The target is GTP cyclohydrolase III from Thermoprotei.

Target sequence: MVYTVVIRLVNYREWIESLGFDREWVVQVVQSRIYSDIQSYVKDFNGFVLPLRYDVQVAILPRSIPINDVVKGLEGLLRKFPQINAKVDSYCGLPHEVLINGLNVSDCTSTEVCVAHIDLNNFTLRSVSEGYYRPYVEVLNIVTTLARRFMGKAVLQYLGGDNLVVVTSLKYLDEVIKESVDSDVKVGVGISEIPRKAFELAAKALSILRSEGRNSKYLILRV

Starting minibinder sequence: MEYEVEGGPLSPELMADFLRVAARVQEEYNKMPAPKESDRVMEVELGLVDKNGKPYKVRFKLEKQ

All structures and binding effects here are model predictions, not experimental findings.

Round 1. The starting binder has no reliable placement on the target. What happens with tyrosine in place of Val44 and leucine in place of Glu45, both in its second strand?

Prediction: The modelled effect is negative, so the starting design remains the current lead. The placement is still uncertain, leaving no contacts to explain why.

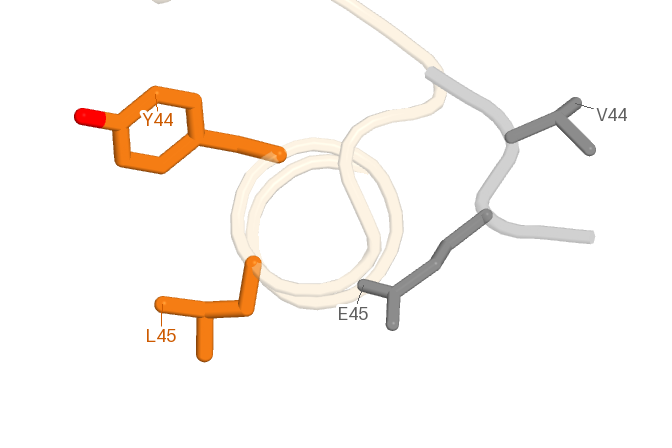
The swaps to Tyr44 and Leu45, with the old binder overlaid on the new pose, old side chains gray, new ones orange and no target residue (otherwise blue) near enough to draw. Dashes in these pictures mark polar contacts in a single prediction; the text goes by what most predictions agree on, which may be fewer bonds.

Round 2. Still without dependable contacts, what about lysine in place of Arg20, in the binder's first helix, and phenylalanine in place of Val44?

Prediction: The modelled interface improves greatly, and both swaps carry forward. Phe44 rests against target Leu221, while Lys20 grazes target Glu212. The hydrophobic contact may help seat the binder, though this round cannot separate the swaps.

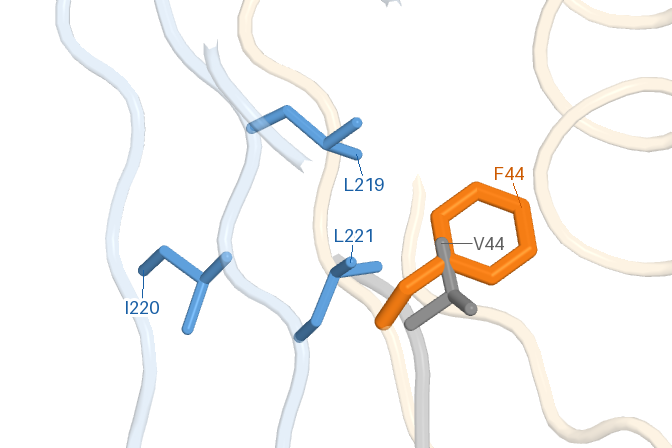
Phenylalanine in place of Val44, beside target Leu219, Ile220 and Leu221.

Round 3. Helix residue Glu28 brushes target Lys204 and Ile208. In the strand, Glu43 shares a backbone hydrogen bond with target Arg222, and Leu46 meets target Leu219. How do aspartate, tyrosine and phenylalanine fare in their respective places?

Prediction: Modelled affinity falls. Asp28 changes little and Phe46 adds target Leu209 and Ser216, but Tyr43 loses the backbone bond, and binder Asp17 its bond to target Asn215. Those losses may outweigh the extra packing.

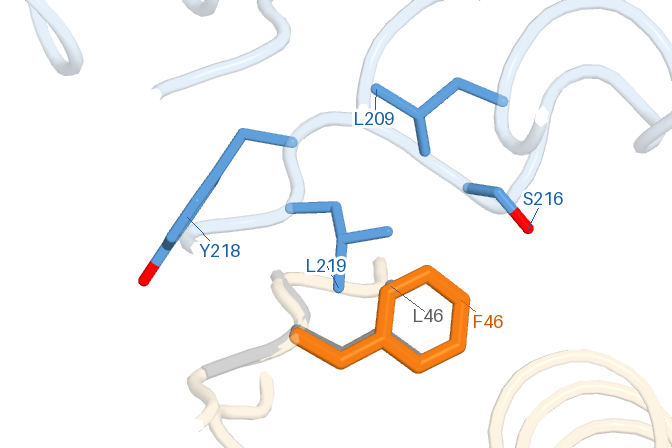
Phenylalanine in place of Leu46, with target Leu209, Ser216, Tyr218 and Leu219.

Round 4. Helix residue Val21 lies against target Glu212 and Leu219, sharing the latter with Leu46. What follows from isoleucine in place of Val21 and tyrosine in place of Leu46?

Prediction: The pair is predicted to be neutral and is dropped. Tyr46 reaches target Leu209 and hydrogen-bonds to Ser216, while Ile21 leaves Leu219 and some contacts with the target's loop disappear. Gains and losses plausibly cancel.

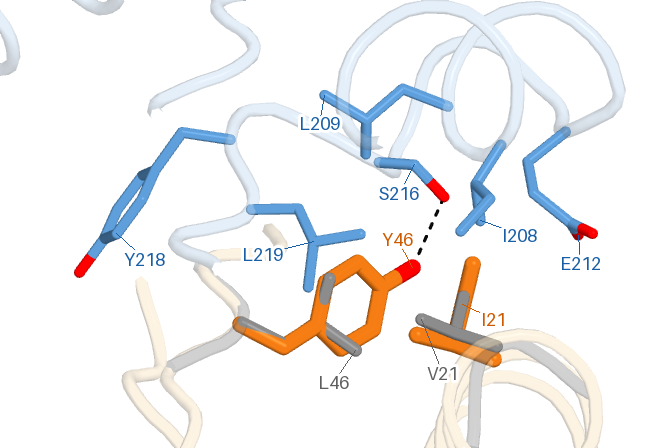
The swaps to Tyr46 and Ile21, near target Leu209, Glu212, Ser216 and Leu219.

Round 5. Strand residue Leu48 contacts target Asn215 and Ser216; Val21 and Glu43 sit as before. What about alanine in place of Val21, methionine in place of Glu43 and glycine in place of Leu48?

Prediction: The modelled interface deteriorates sharply. Met43 keeps the backbone bond, but Ala21 and Gly48 only skim the target, and binder Val49 loses its backbone bond to Asn215. Stripping away hydrophobic bulk probably hurts, and glycine may loosen the strand.

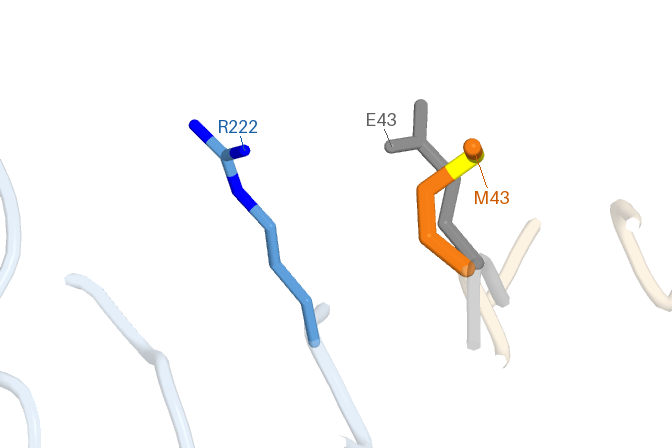
Methionine in place of Glu43, beside target Arg222.

Round 6. Helix residue Arg24 leans on target Ile208, hydrogen-bonds to Ser211 and forms a salt bridge with Glu212. What does glutamate in place of Arg24 do?

Prediction: The swap is predicted to be deleterious. Glu24 still meets Ile208, but loses both polar interactions and brings negative charge beside Glu212, which likely repels it.

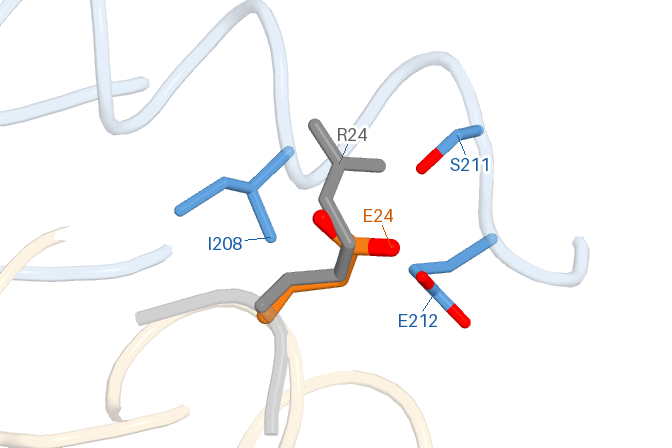
Glutamate in place of Arg24, with target Ile208, Ser211 and Glu212.

Round 7. Lys57, in the binder's third strand, grazes target Tyr218. What about phenylalanine in place of Lys57 and serine in place of the salt-bridging Arg24?

Prediction: Computed affinity falls steeply. Phe57 packs against Tyr218, and Ser24 touches target Ile208 and hydrogen-bonds to Glu212. That probably cannot replace arginine's salt bridge and Ser211 bond, although Phe57 may share the blame.

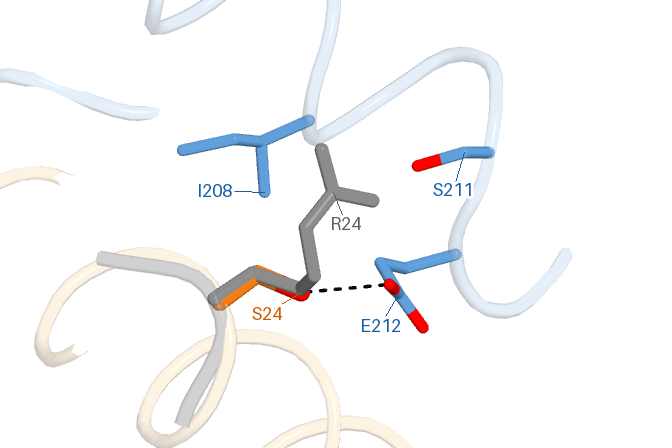
Serine in place of Arg24, with target Ile208, Ser211 and Glu212.

Round 8. Along the helix, Asp17 hydrogen-bonds to target Asn215, Arg24 bridges to target Glu212, and Glu28 makes only glancing contact. How do asparagine, phenylalanine and aspartate fare in their respective places?

Prediction: The expected effect is negative. Asn17 bonds to target Ser216 instead, Asp28 has no lasting contact, and Phe24 covers target Ile208 and Glu212 without polar bonds. Losing arginine is again a plausible cause.

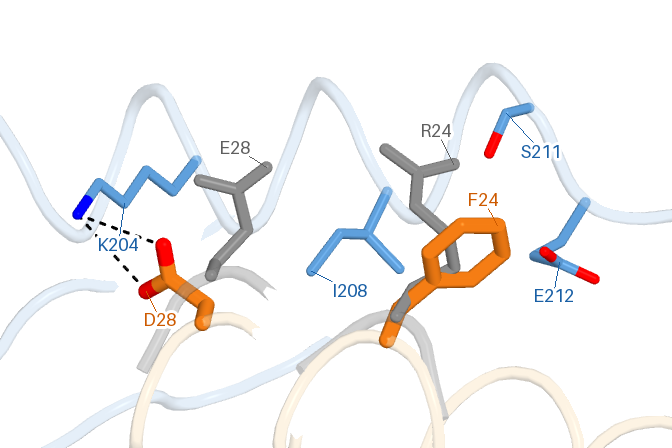
The swaps to Phe24 and Asp28, with target Lys204, Ile208, Ser211 and Glu212.

Round 9. Lys20 scarcely reaches target Glu212. What happens with arginine in place of Lys20?

Prediction: Modelled affinity is about unchanged, so the current lead keeps lysine. Arg20 sits near the like-charged target Arg214, perhaps offset by closer contact between Asp17 and target Asn215. This variant differs from the start only by Phe44, so that swap appears sufficient for the gain in round 2.

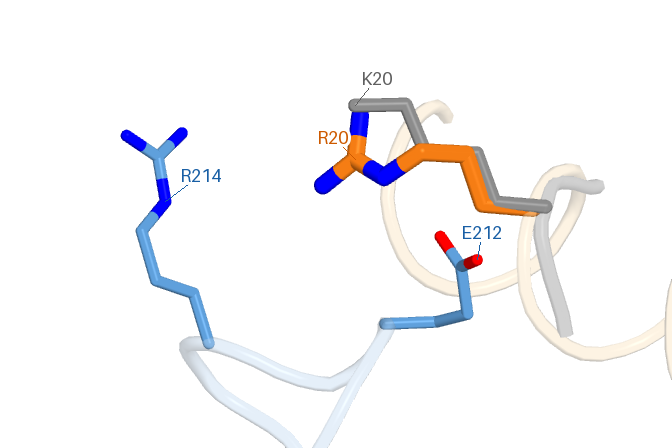
Arginine in place of Lys20, with target Glu212 and Arg214.

Round 10. Asp17 bonds to target Asn215, Lys20 brushes target Glu212, and helix residue Tyr29 has no consistent partner. What about glutamate in place of Asp17, arginine in place of Lys20 and leucine in place of Tyr29?

Prediction: Computed affinity rises, making this the current lead. Glu17 nestles into the target's loop, hydrogen-bonding to the backbone of Arg214, Asn215 and Ser216 and to the latter two side chains. Arg20 forms a salt bridge with Glu212, while Leu29 stays off the interface. Glutamate's longer reach is an appealing explanation, but the swaps came together.

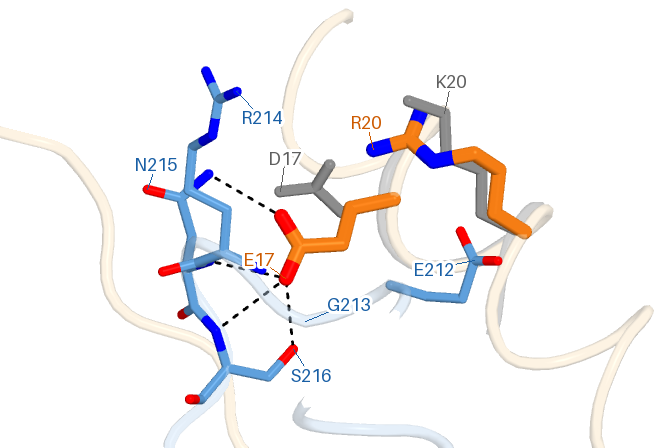
The swaps to Glu17 and Arg20, with target Glu212 through Ser216.

Round 11. Helix residue Lys31 makes no sustained target contact. What does arginine in place of Lys31 do?

Prediction: The swap is predicted to be neutral and is not kept. Arg31 also stays clear of the target, presumably leaving little to change.

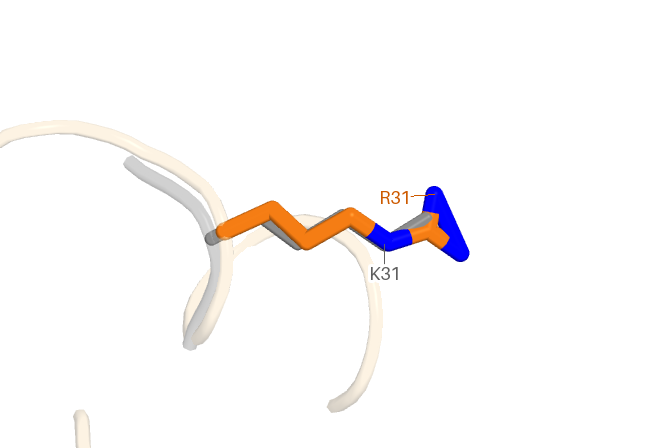
Arginine in place of Lys31, with no target residue near enough to draw.

Round 12. Glu17 bonds along the target's loop, and Leu46 rests on target Leu219. What follows from phenylalanine in place of Glu17 and valine in place of Leu46?

Prediction: The modelled interface deteriorates. Phe17 merely grazes target Asn215, and Val46 hardly reaches Leu219. A ring unable to make glutamate's hydrogen bonds and a shortened strand side chain could both contribute.

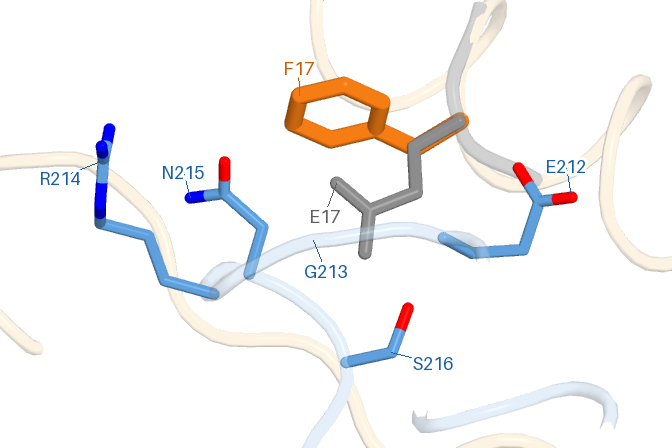
Phenylalanine in place of Glu17, with target Glu212 through Ser216.

Round 13. Helix residue Leu14 touches target Asn215, Glu28 now forms a salt bridge with target Lys204, and Phe44 meets target Leu221. How do tyrosine, phenylalanine and tyrosine fare in their respective places?

Prediction: Together they are predicted to be deleterious. Both tyrosines keep the old partners, while Phe28 lies against target Leu201 and Lys204 without the salt bridge. That loss may matter, as may binder Met32 leaving target Lys197 and Leu201.

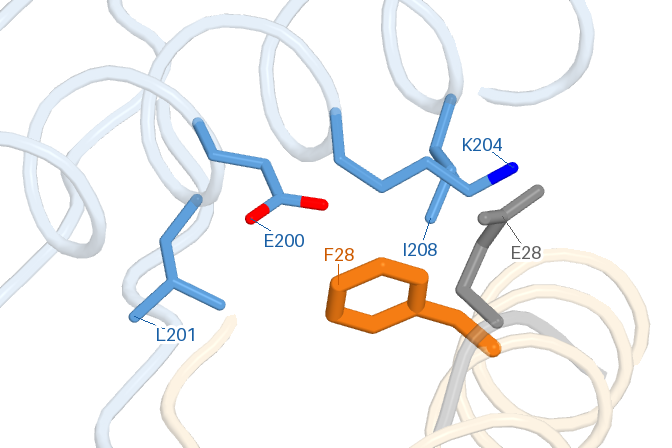
Phenylalanine in place of Glu28, with target Glu200, Leu201, Lys204 and Ile208.

Round 14. Phe44 sits against target Leu221. What happens with valine in place of Phe44?

Prediction: The modelled effect is positive, and valine joins the current lead. Val44 touches the same leucine, so contacts do not explain the gain. Valine's preference for strands may count for more once the round 10 swaps are present.

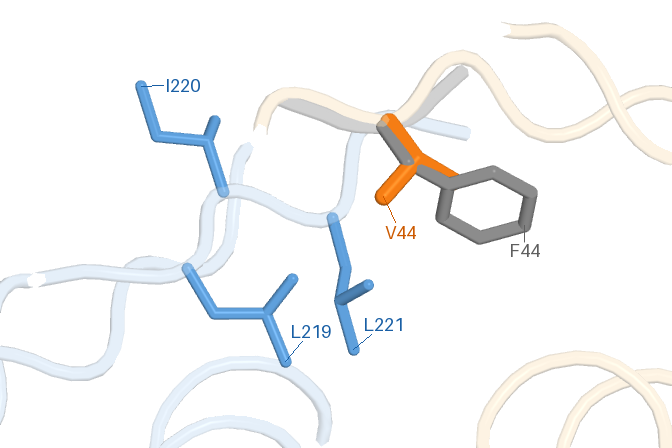
Valine in place of Phe44, beside target Leu219, Ile220 and Leu221.

Round 15. Strand residue Val41 skims target Arg222 and Val223. What about isoleucine in place of Val41?

Prediction: Computed affinity holds steady, and valine stays. Ile41 makes the same light contacts, suggesting a peripheral position. A new salt bridge from binder Glu13 to target Arg214 brings no evident benefit.

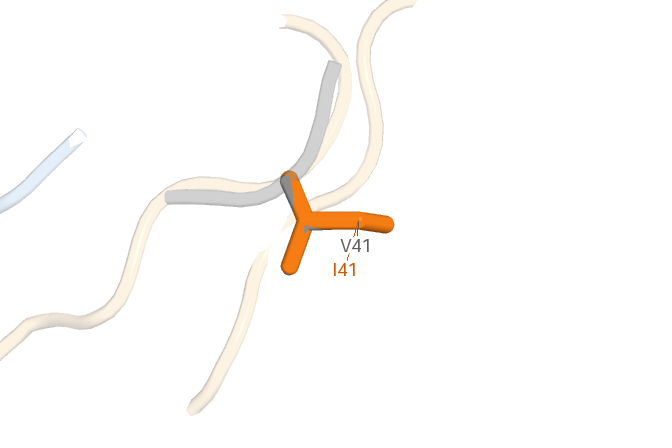
Isoleucine in place of Val41, with no target residue near enough to draw.

The best design comes from round 14. Its interface is confidently modelled and predicted to be far better than the start's, yet only glutamate in place of Asp17 and leucine in place of Tyr29 distinguish them.

Final sequence: MEYEVEGGPLSPELMAEFLRVAARVQEELNKMPAPKESDRVMEVELGLVDKNGKPYKVRFKLEKQ

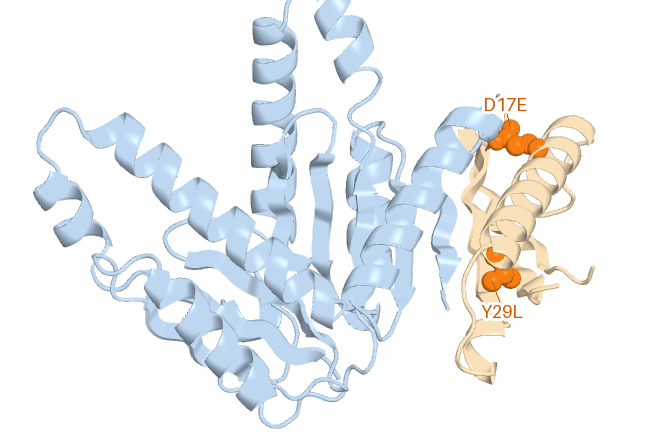
The final complex, target pale blue and binder pale orange, with the changed side chains, Glu17 and Leu29, as orange spheres.

The predictions favor a binder that pairs a strand with the target's edge and lays a helix alongside. Binder Glu43, Glu45, Gly47 and Val49 make backbone hydrogen bonds along the target stretch from Asn215 to Arg222. Hydrophobic side chains at binder positions 21, 25, 42, 44 and 46 cover target Ile208, Leu219 and Leu221, while Leu48 meets target Ser216. The preferred size at 44 depends on context: phenylalanine helps the starting design, but valine suits the later one.

On the helix, the favored pattern is glutamate at 17 for the target's loop, arginines at 20 and 24 for target Glu212, and glutamate at 28 for target Lys204. The predictions most consistently discourage replacing Arg24. They also disfavor aromatic rings at 17 or 28 and smaller side chains at 21, 46 or 48, though those appear only in combined swaps.